The target is the XisI protein of Phaeodactylibacter, or possibly one domain of it. The site considered here is a largely helical surface, bordered by loops, on which charged and hydrophobic side chains lie together. The binder is a 121-residue nanobody.

Target sequence: MDKIARYSHYITTLLNRYAQEPVANQEGVGYQVVYDLKSHHYLLLRLGWTEDAYIHYCTIHLDIIDEKIWLQQNNSDLLIADELVGMGVDRNDIIMGTDPAYIRNPSDFAAA

Starting nanobody sequence: QVQLQESGGGLVQAGGSLRLSCAASGRTDGIFEMGWYRQAPGKERELVATILVGGSARYADSVRGRFTIARDNAKNTVYLQMNSLNPEDTAVYYCNAKQPSEDTPETYDYWGQGTQVTVSS

A model of the two together, with the target as the first chain:
């Protein structure tokens, strides 16, 4: 399996596993995975009715961009980067998409 | 292609502690999740605790705060520290491991033979 296919498999394994979790004290709320396997967008949504409110938001959002996994959103207690590294993802292939570019690439201070 | 060996079960008085170990051998690369399930006489097998390869752990409500799961990835071994045991914890405890296939989207499940835990009152 090539690198992108392996990373996709790790991501879907992790998100499918998390999607099986019941949402404590909110029986009308659950998880739903949405994958674009061609463009490599991987979402875990949390949605449904609580006692008195409708919930619909993205809990986890991962992209594969240029053979790297971008962590675009993590509103969960899952240690996503550590789990991916444990599955076999190179730590240097994980990008914190919520960080500004100057933090992700300190060599931006070097000559262009 | 993975073999699981449990150890650490036995007889203990209520309020006591036990530590279970489960070592994986064989083709252990890529084991994603390990954990413990238990089955009491006349009941169905139930989740006790699981831990993902990156350290994320889950517990059944009945054991939360009393049991702790830990994983040593270098040894492919999972541990269950059981404190404040009560007679309702009496069961056969089974180790489980889940391994994603390298070549397909399948995930394989492996089970140990089980170790008896008996808590006397």
């Amino acid at each position: 399996m090539d690198k992108i296919a392996r990373y996709s498999h790790y991501i879907t394994t992790l998100l499918n596993r998390y999607a099986q979790e019941p949402v404590a004290n909110q029986e009308g709320v659950g998880y739903q995975v949405v994958y674009d396997l061609k463009s490599h967008h991987y979402l875990l949504l949390r949605l449904g009715w609580t006692e008195d409110a409708y919930i619909h938001y993205c809990t986890i959002h991962l992209d594969i961009i240029d053979e790297k996994i971008w962590l675009q959103q993590n509103n969960s207690d899952l240690l996503i980067a550590d789990e991916l590294v444990g599955m076999g993802v190179d730590r240097n292939d994980i990008i914190m998409g919520t960080d500004p570019a100057y933090i992700r690439n300190p060599s931006d201070f070097a000559a262009a | 292609q993975v073999q699981l060996q449990e150890s650490g079960g036995g007889l203990v008085q209520a309020g006591g502690s036990l530590r279970l170990s489960c070592a994986a051998s064989g083709r252990t690369d890529g084991i994603f999740e390990m954990g413990w399930y238990r089955q009491a006489p006349g009941k169905e097998r139930e989740l006790v605790a699981t831990i993902l390869v990156g350290g994320s752990a889950r517990y059944a409500d009945s054991v939360r705060g009393r049991f702790t799961i830990a994983r040593d990835n270098a040894k492919n071994t999972v541990y269950l520290q059981m404190n404040s045991l009560n007679p309702e914890d009496t069961a056969v405890y089974y180790c489980n491991a889940k391994q994603p296939s390298e070549d397909t989207p399948e995930t394989y499940d492996y089970w140990g033979q089980g170790t008896q835990v008996t808590v006397s009152s």

All structures and effects on binding are computed rather than measured, and may be mistaken. Residues are numbered sequentially along each chain, not by an antibody scheme. Each design makes replacements in the best binder so far, termed the incumbent.

## Design 1: S56K/P105H

In the starting binder, Ser56 of CDR2 hydrogen-bonds to target Glu83 through both backbone and side chain, while Pro105 of CDR3 has no steady contact. Compared with this incumbent, S56K/P105H produces far looser predicted binding. The model cannot place the variant reliably, so contacts do not explain the loss.

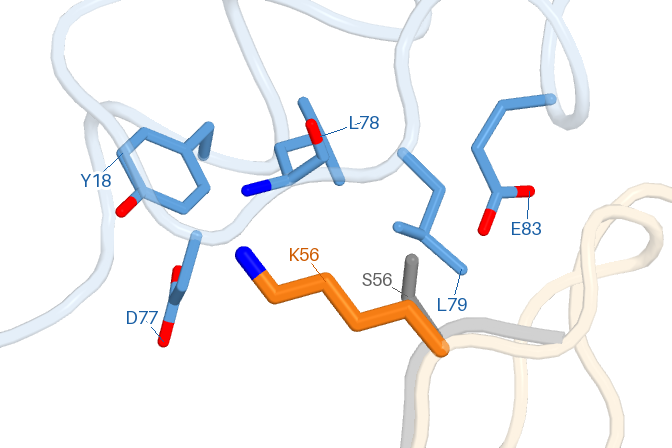
S56K, with the old side chain in gray, the new in orange, and target residues including Asp77 and Glu83 in blue. These views use one predicted model apiece and draw its polar contacts as dashes; the text counts only contacts that most of the models share.

## Design 2: R58F/T104S

Binder Arg58 forms a salt bridge with target Glu21 but lies near the like-charged Arg17; binder Thr104 grazes target His9. It would seem that R58F/T104S leaves predicted affinity higher, and it becomes the incumbent. Phe58 rests against target Arg17, Tyr18 and Glu21, while Ser104 stays marginal. Added packing and relief of repulsion plausibly outweigh the lost salt bridge, although neither replacement is tested alone.

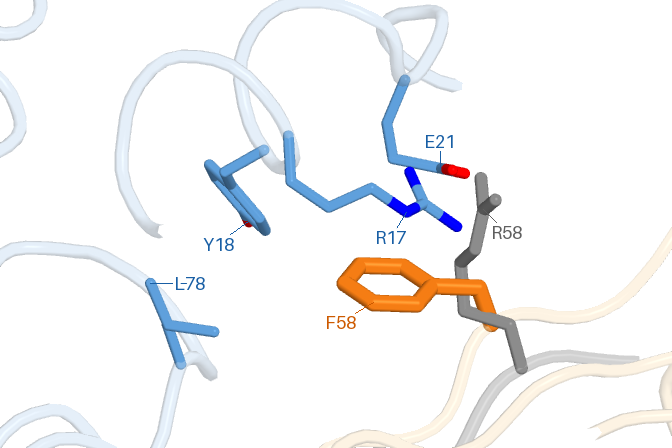
R58F beside target Arg17, Tyr18 and Glu21.

## Design 3: V53L/S104T

Binder Val53 touches target Gly86 and bonds to Glu83 through its backbone; binder Ser104 brushes target His9. The variant V53L/S104T is predicted to bind more loosely than the incumbent. Leu53 keeps the bond but meets target Met87 instead of Gly86, and binder Ser101 loses its backbone bond to target His9. The longer side chain may fit less well, though the second replacement could contribute.

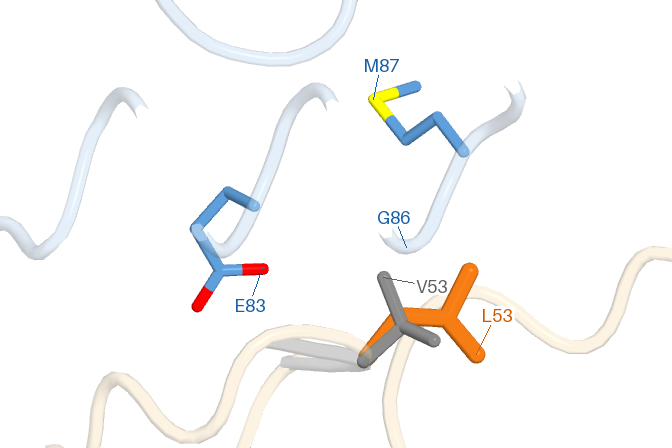
V53L with target Glu83, Gly86 and Met87.

## Design 4: E33P/L52F

Glu33 of CDR1 forms a salt bridge with target Arg17, and Leu52 of CDR2 lies against target Glu83. When E33P/L52F is introduced, the modelled complex is much weaker, with no dependable binding geometry. Proline removes the charge and restricts the backbone, while phenylalanine may crowd the interface; either could be responsible.

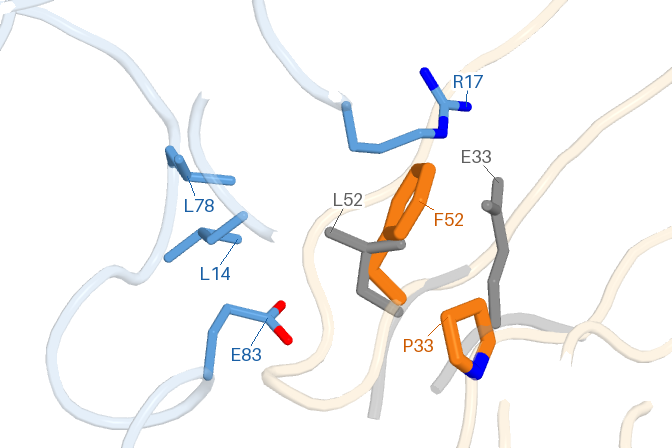
L52F and E33P near target Leu14, Arg17 and Glu83.

## Design 5: G55L/S56D

Here G55L/S56D is examined, at two positions that hydrogen-bond to target Glu83, with Ser56 also bonding to the backbone of target Leu79. Predicted binding is greatly diminished, and the binder's placement becomes uncertain. Aspartate probably repels the glutamate, and leucine may disfavor a turn that glycine permits.

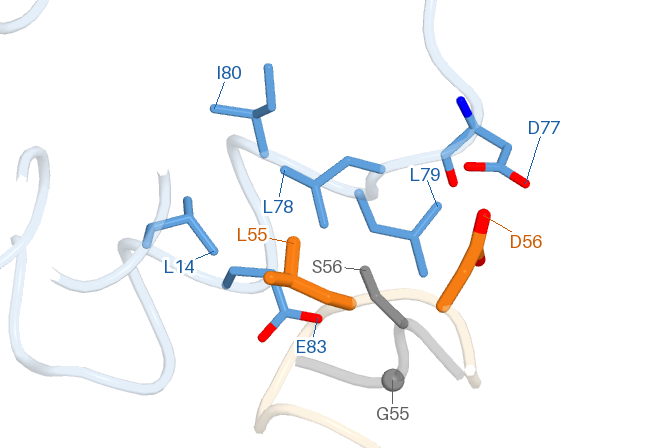
S56D and G55L near target Asp77, Leu79 and Glu83.

## Design 6: L52Y/G54R

Binder Leu52 and Gly54 both engage target Glu83, by packing and by a backbone hydrogen bond respectively. It is L52Y/G54R that is assessed here, and its computed binding is far weaker than the incumbent's. No reliable complex emerges, perhaps because the loop cannot accommodate the added bulk.

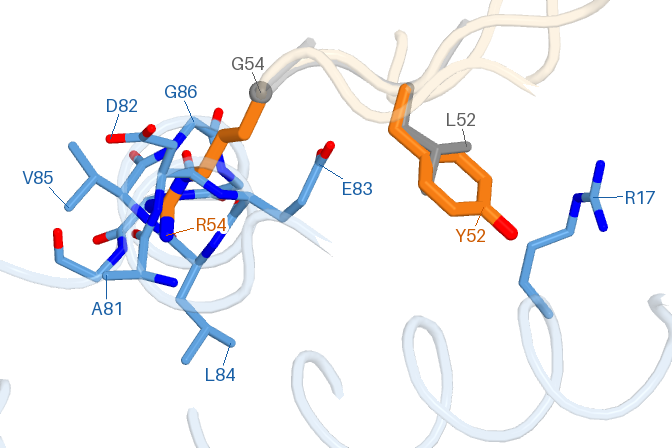
L52Y and G54R with target residues including Arg17, Asp82 and Glu83.

## Design 7: G30Y

Gly30 of CDR1 makes no lasting contact with the target. Compared with the incumbent, G30Y produces tighter predicted binding and is carried forward. The new ring lies against target Tyr10 and Met87, although binder Ser101 loses its bond to target His9. The gain belongs to this single replacement and probably reflects burial of additional hydrophobic surface.

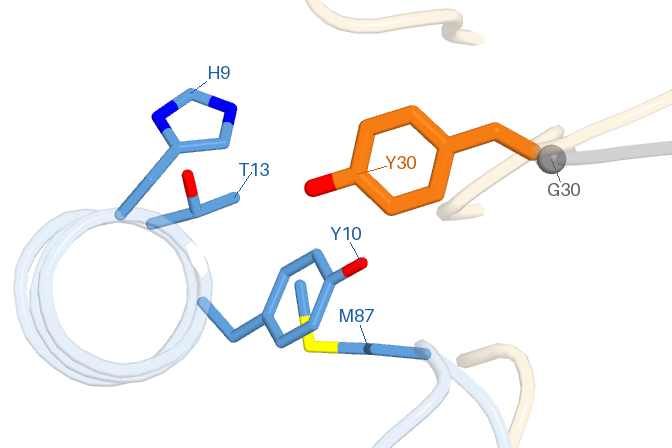
G30Y beside target Tyr10 and Met87.

## Design 8: F32N/F58K

Binder Phe32 covers target Thr13, Leu14, Arg17 and Met87, and binder Phe58 covers target Arg17, Tyr18 and Glu21. It would seem that F32N/F58K leaves expected affinity far lower. No trustworthy arrangement is found. Losing both rings presumably sacrifices packing, and lysine returns a positive charge to the vicinity of Arg17.

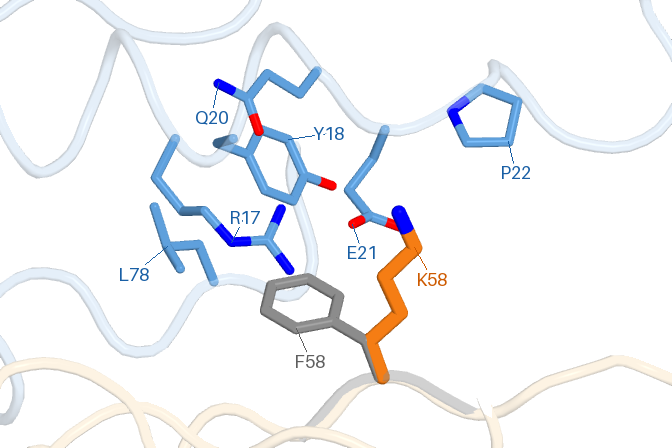
F58K near target Arg17, Tyr18 and Glu21.

## Design 9: L52G

Binder Leu52 now contacts both Arg17 and Glu83 of the target. The variant L52G is predicted to be much looser than the incumbent, and it lacks a well-defined position on the target. As a lone replacement, it implicates the leucine directly: glycine probably leaves a cavity and makes CDR2 more flexible.

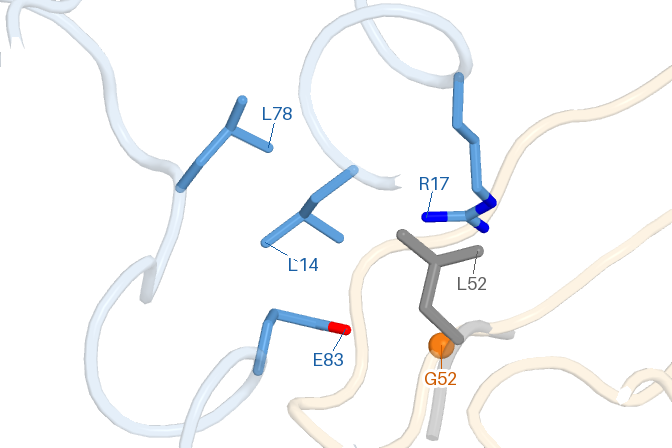
L52G among target Leu14, Arg17, Leu78 and Glu83.

## Design 10: S56R/P100F

Binder Ser56 bonds to target Leu79 and Glu83, whereas Pro100 of CDR3 scarcely reaches target Thr13. When S56R/P100F is introduced, the modelled complex is tighter, and this design becomes the incumbent.

Arg56 keeps the backbone bond to target Glu83, forms a salt bridge with Asp77 and lies along Leu78. Phe100 spreads over target His9, Tyr10, Thr13 and Met87. Elsewhere, binder Thr50 bonds to target Arg17 and binder Pro105 engages target Met1 and His9, while binder Phe32 and Glu33 give up some packing. Either the charge pair or the broader CDR3 contact could account for the gain.

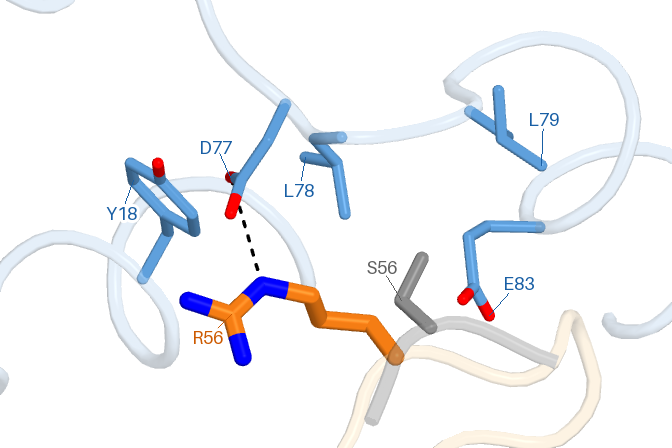
S56R with target Asp77, Leu78 and Glu83.

## Design 11: L52A/F58M

Here L52A/F58M is examined, replacing the leucine against target Glu83 and the ring against target Arg17, Tyr18 and Glu21. Predicted binding is sharply diminished. Ala52 hardly reaches the target, Met58 retains only Arg17, and binder Gly55 and Arg56 lose their backbone bonds to Glu83. The original side chains may therefore help hold the loop in its bonding position.

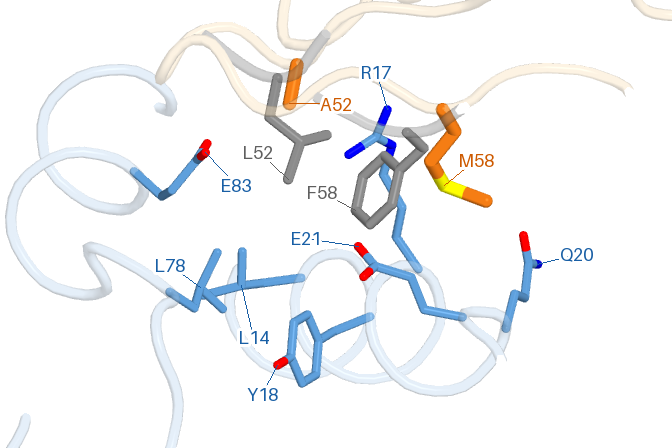
F58M and L52A with target Arg17, Tyr18, Glu21 and Glu83.

## Design 12: G54Y/S104M

The backbone of binder Gly54 bonds to target Glu83, and binder Ser104 grazes target Met1. For G54Y/S104M, computed binding is far weaker than the incumbent's. Tyr54 keeps its bond and adds packing with target Asp82 and Glu83, and Met104 settles against target Met1. However, binder Gly55 and Arg56 lose their bonds to Glu83 while binder Val53 gains one, suggesting an unfavorable rearrangement of the loop.

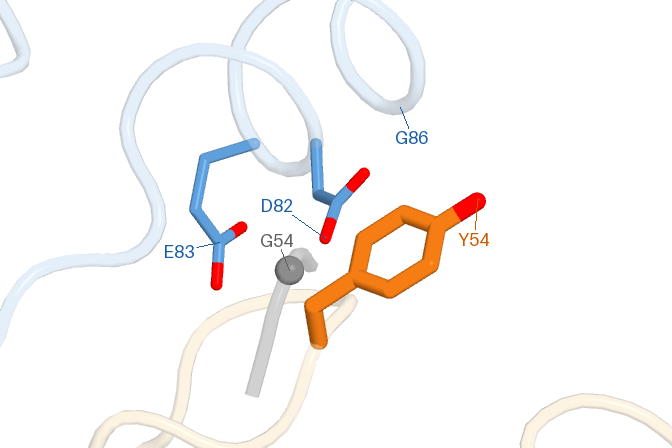
G54Y beside target Asp82, Glu83 and Gly86.

## Design 13: Y30L/F58Y

Binder Tyr30 now only skims target Tyr10, Met87 and Gly88, while binder Phe58 still covers target Arg17, Tyr18 and Glu21. Relative to the incumbent, Y30L/F58Y produces much looser predicted binding. Leu30 remains peripheral, Tyr58 lacks the Tyr18 contact, and binder Gly55 loses its bond to target Glu83. The added hydroxyl may displace the ring, but its effect cannot be separated from that of Y30L.

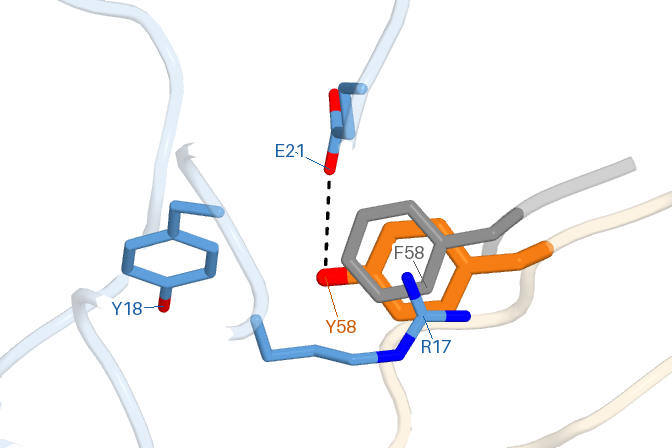
F58Y with target Arg17, Tyr18 and Glu21.

## Design 14: F32I/G55N

Binder Phe32 rests on target Thr13 and Met87, and binder Gly55 bonds to target Glu83. It would seem that F32I/G55N leaves predicted affinity much lower. Ile32 keeps both partners and adds target Tyr10, but the nanobody shifts: Asn55 has no stable contact, and binder Thr50 and Leu52 release target Arg17 and Glu83 respectively. Disturbance of the glycine-rich turn is a plausible cause.

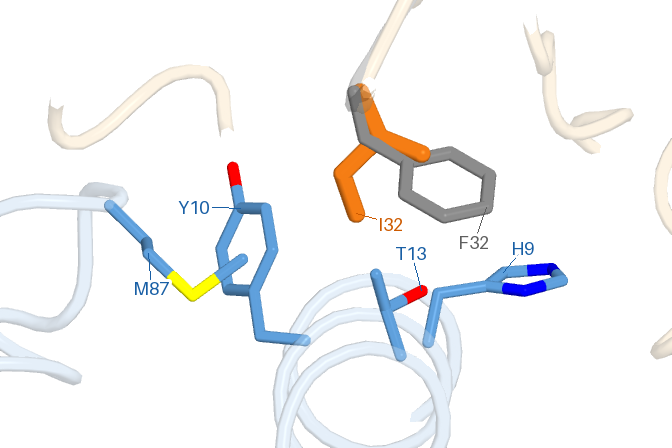
F32I near target Tyr10, Thr13 and Met87.

## Design 15: Y30Q/L52D

Binder Tyr30 lightly touches target Tyr10, Met87 and Gly88, and binder Leu52 abuts target Glu83. The variant Y30Q/L52D is expected to bind far more loosely than the incumbent. Its contacts cannot be assigned with confidence, but an aspartate at position 52 would likely exchange nonpolar packing for repulsion from the glutamate.

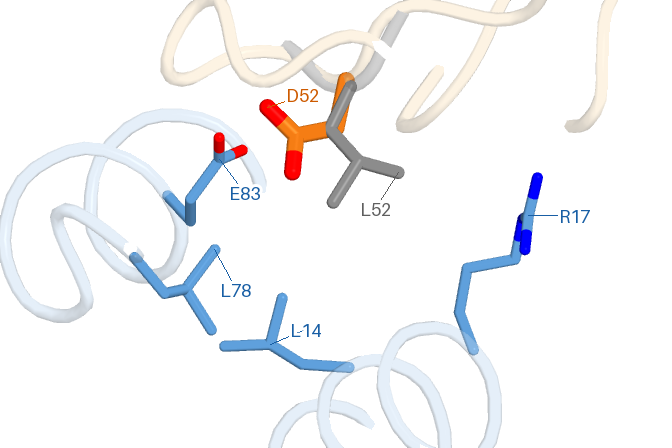
L52D near target Arg17, Leu78 and Glu83.

## Design 16: T50W/L52H

Binder Thr50 hydrogen-bonds to target Arg17, and binder Leu52 sits against target Glu83. When T50W/L52H is introduced, the predicted complex is far weaker and has no settled geometry. The threonine hydroxyl is gone, and the two rings may overfill the available space.

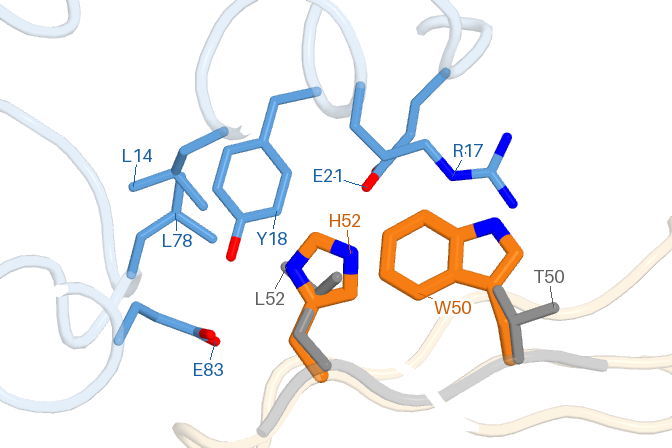
L52H and T50W with target Arg17, Tyr18 and Glu83.

## Design 17: F58T/T107R

Here F58T/T107R is examined; Phe58 contacts target Arg17, Tyr18 and Glu21, while Thr107 just reaches target His9. Predicted binding is severely diminished, and no convincing complex is obtained. Threonine is probably too small to stand in for the ring, though the new arginine in CDR3 may also interfere.

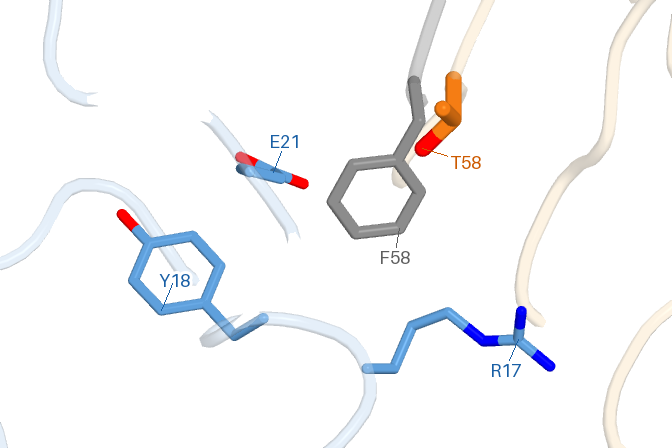
F58T beside target Arg17, Tyr18 and Glu21.

## Design 18: R56S/S104T

Binder Arg56 engages target Asp77, Leu78 and Glu83, and binder Ser104 brushes target Met1. It is R56S/S104T that is assessed here, and its predicted binding is on par with that of the incumbent, which is retained. Ser56 bonds to Glu83 through backbone and side chain, apparently offsetting the lost salt bridge, and Thr104 stays marginal. This points to Phe100 as the main source of the gain in design 10, provided S104T is itself neutral.

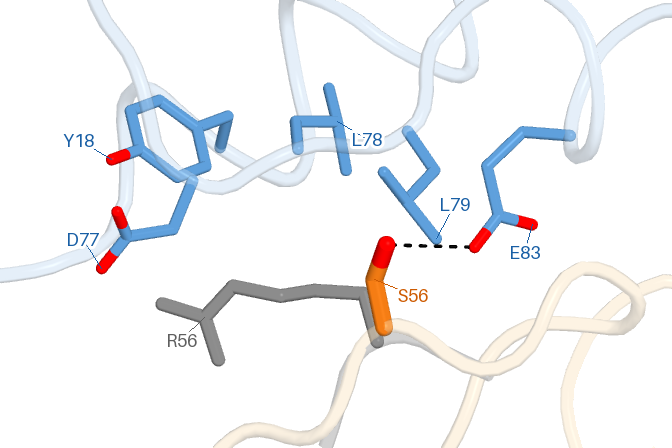
R56S with target Asp77, Leu78 and Glu83.

## Design 19: Y30A/F58I

Binder Tyr30 skims target Tyr10, Met87 and Gly88, and binder Phe58 spans target Arg17, Tyr18 and Glu21. Compared with the incumbent, Y30A/F58I produces looser predicted binding. Ala30 has no persistent contact, and Ile58 keeps Arg17 and Glu21 but misses Tyr18. The smaller side chains seem to cover the surface less well, despite some new packing elsewhere.

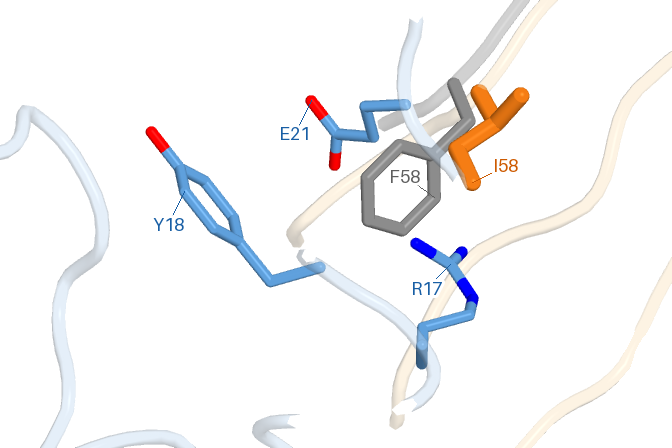
F58I near target Arg17, Tyr18 and Glu21.

## The resulting interface

The best binder overall is design 10, which carries G30Y/S56R/R58F/P100F/T104S. It is predicted to bind far better than the starting nanobody, and its interface is modelled with confidence.

Final sequence: QVQLQESGGGLVQAGGSLRLSCAASGRTDYIFEMGWYRQAPGKERELVATILVGGRAFYADSVRGRFTIARDNAKNTVYLQMNSLNPEDTAVYYCNAKQFSEDSPETYDYWGQGTQVTVSS

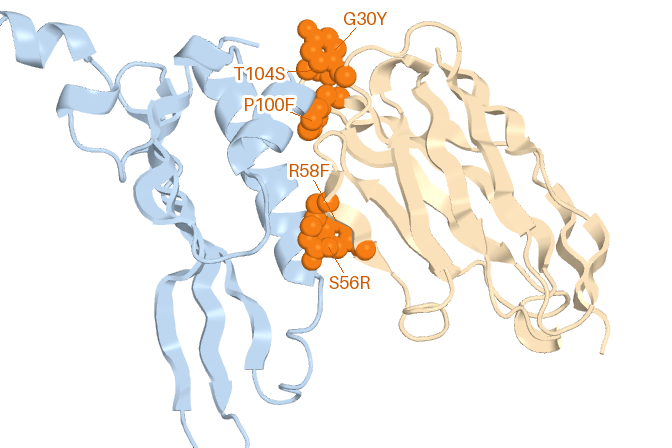
The whole final complex, with the target in pale blue, the binder in pale orange and the side chains that differ from the start as orange spheres.

The predictions favor a binder whose CDR2 backbone, at positions 54 to 56, hydrogen-bonds to target Glu83. This arrangement appears best served by leucine at 52, valine at 53 and glycines at 54 and 55, with either serine or arginine at 56. Target Arg17 is met by a salt bridge from binder Glu33 and a hydrogen bond from binder Thr50. Around these polar contacts, aromatic side chains are favored: Phe58 over target Arg17, Tyr18 and Glu21, and Phe32, Phe100 and the more peripheral Tyr30 near the target patch formed by Tyr10, Thr13 and Met87.

Because most replacements come in pairs, the evidence for individual residues is firmest for Leu52 and Tyr30. With that reservation, the predictions argue against changing the size or polarity of Leu52, replacing the two glycines, placing acidic groups beside target Glu83, or giving position 58 a positive charge or a smaller side chain. Extra packing appears to be of little value if it costs the backbone bonds to Glu83.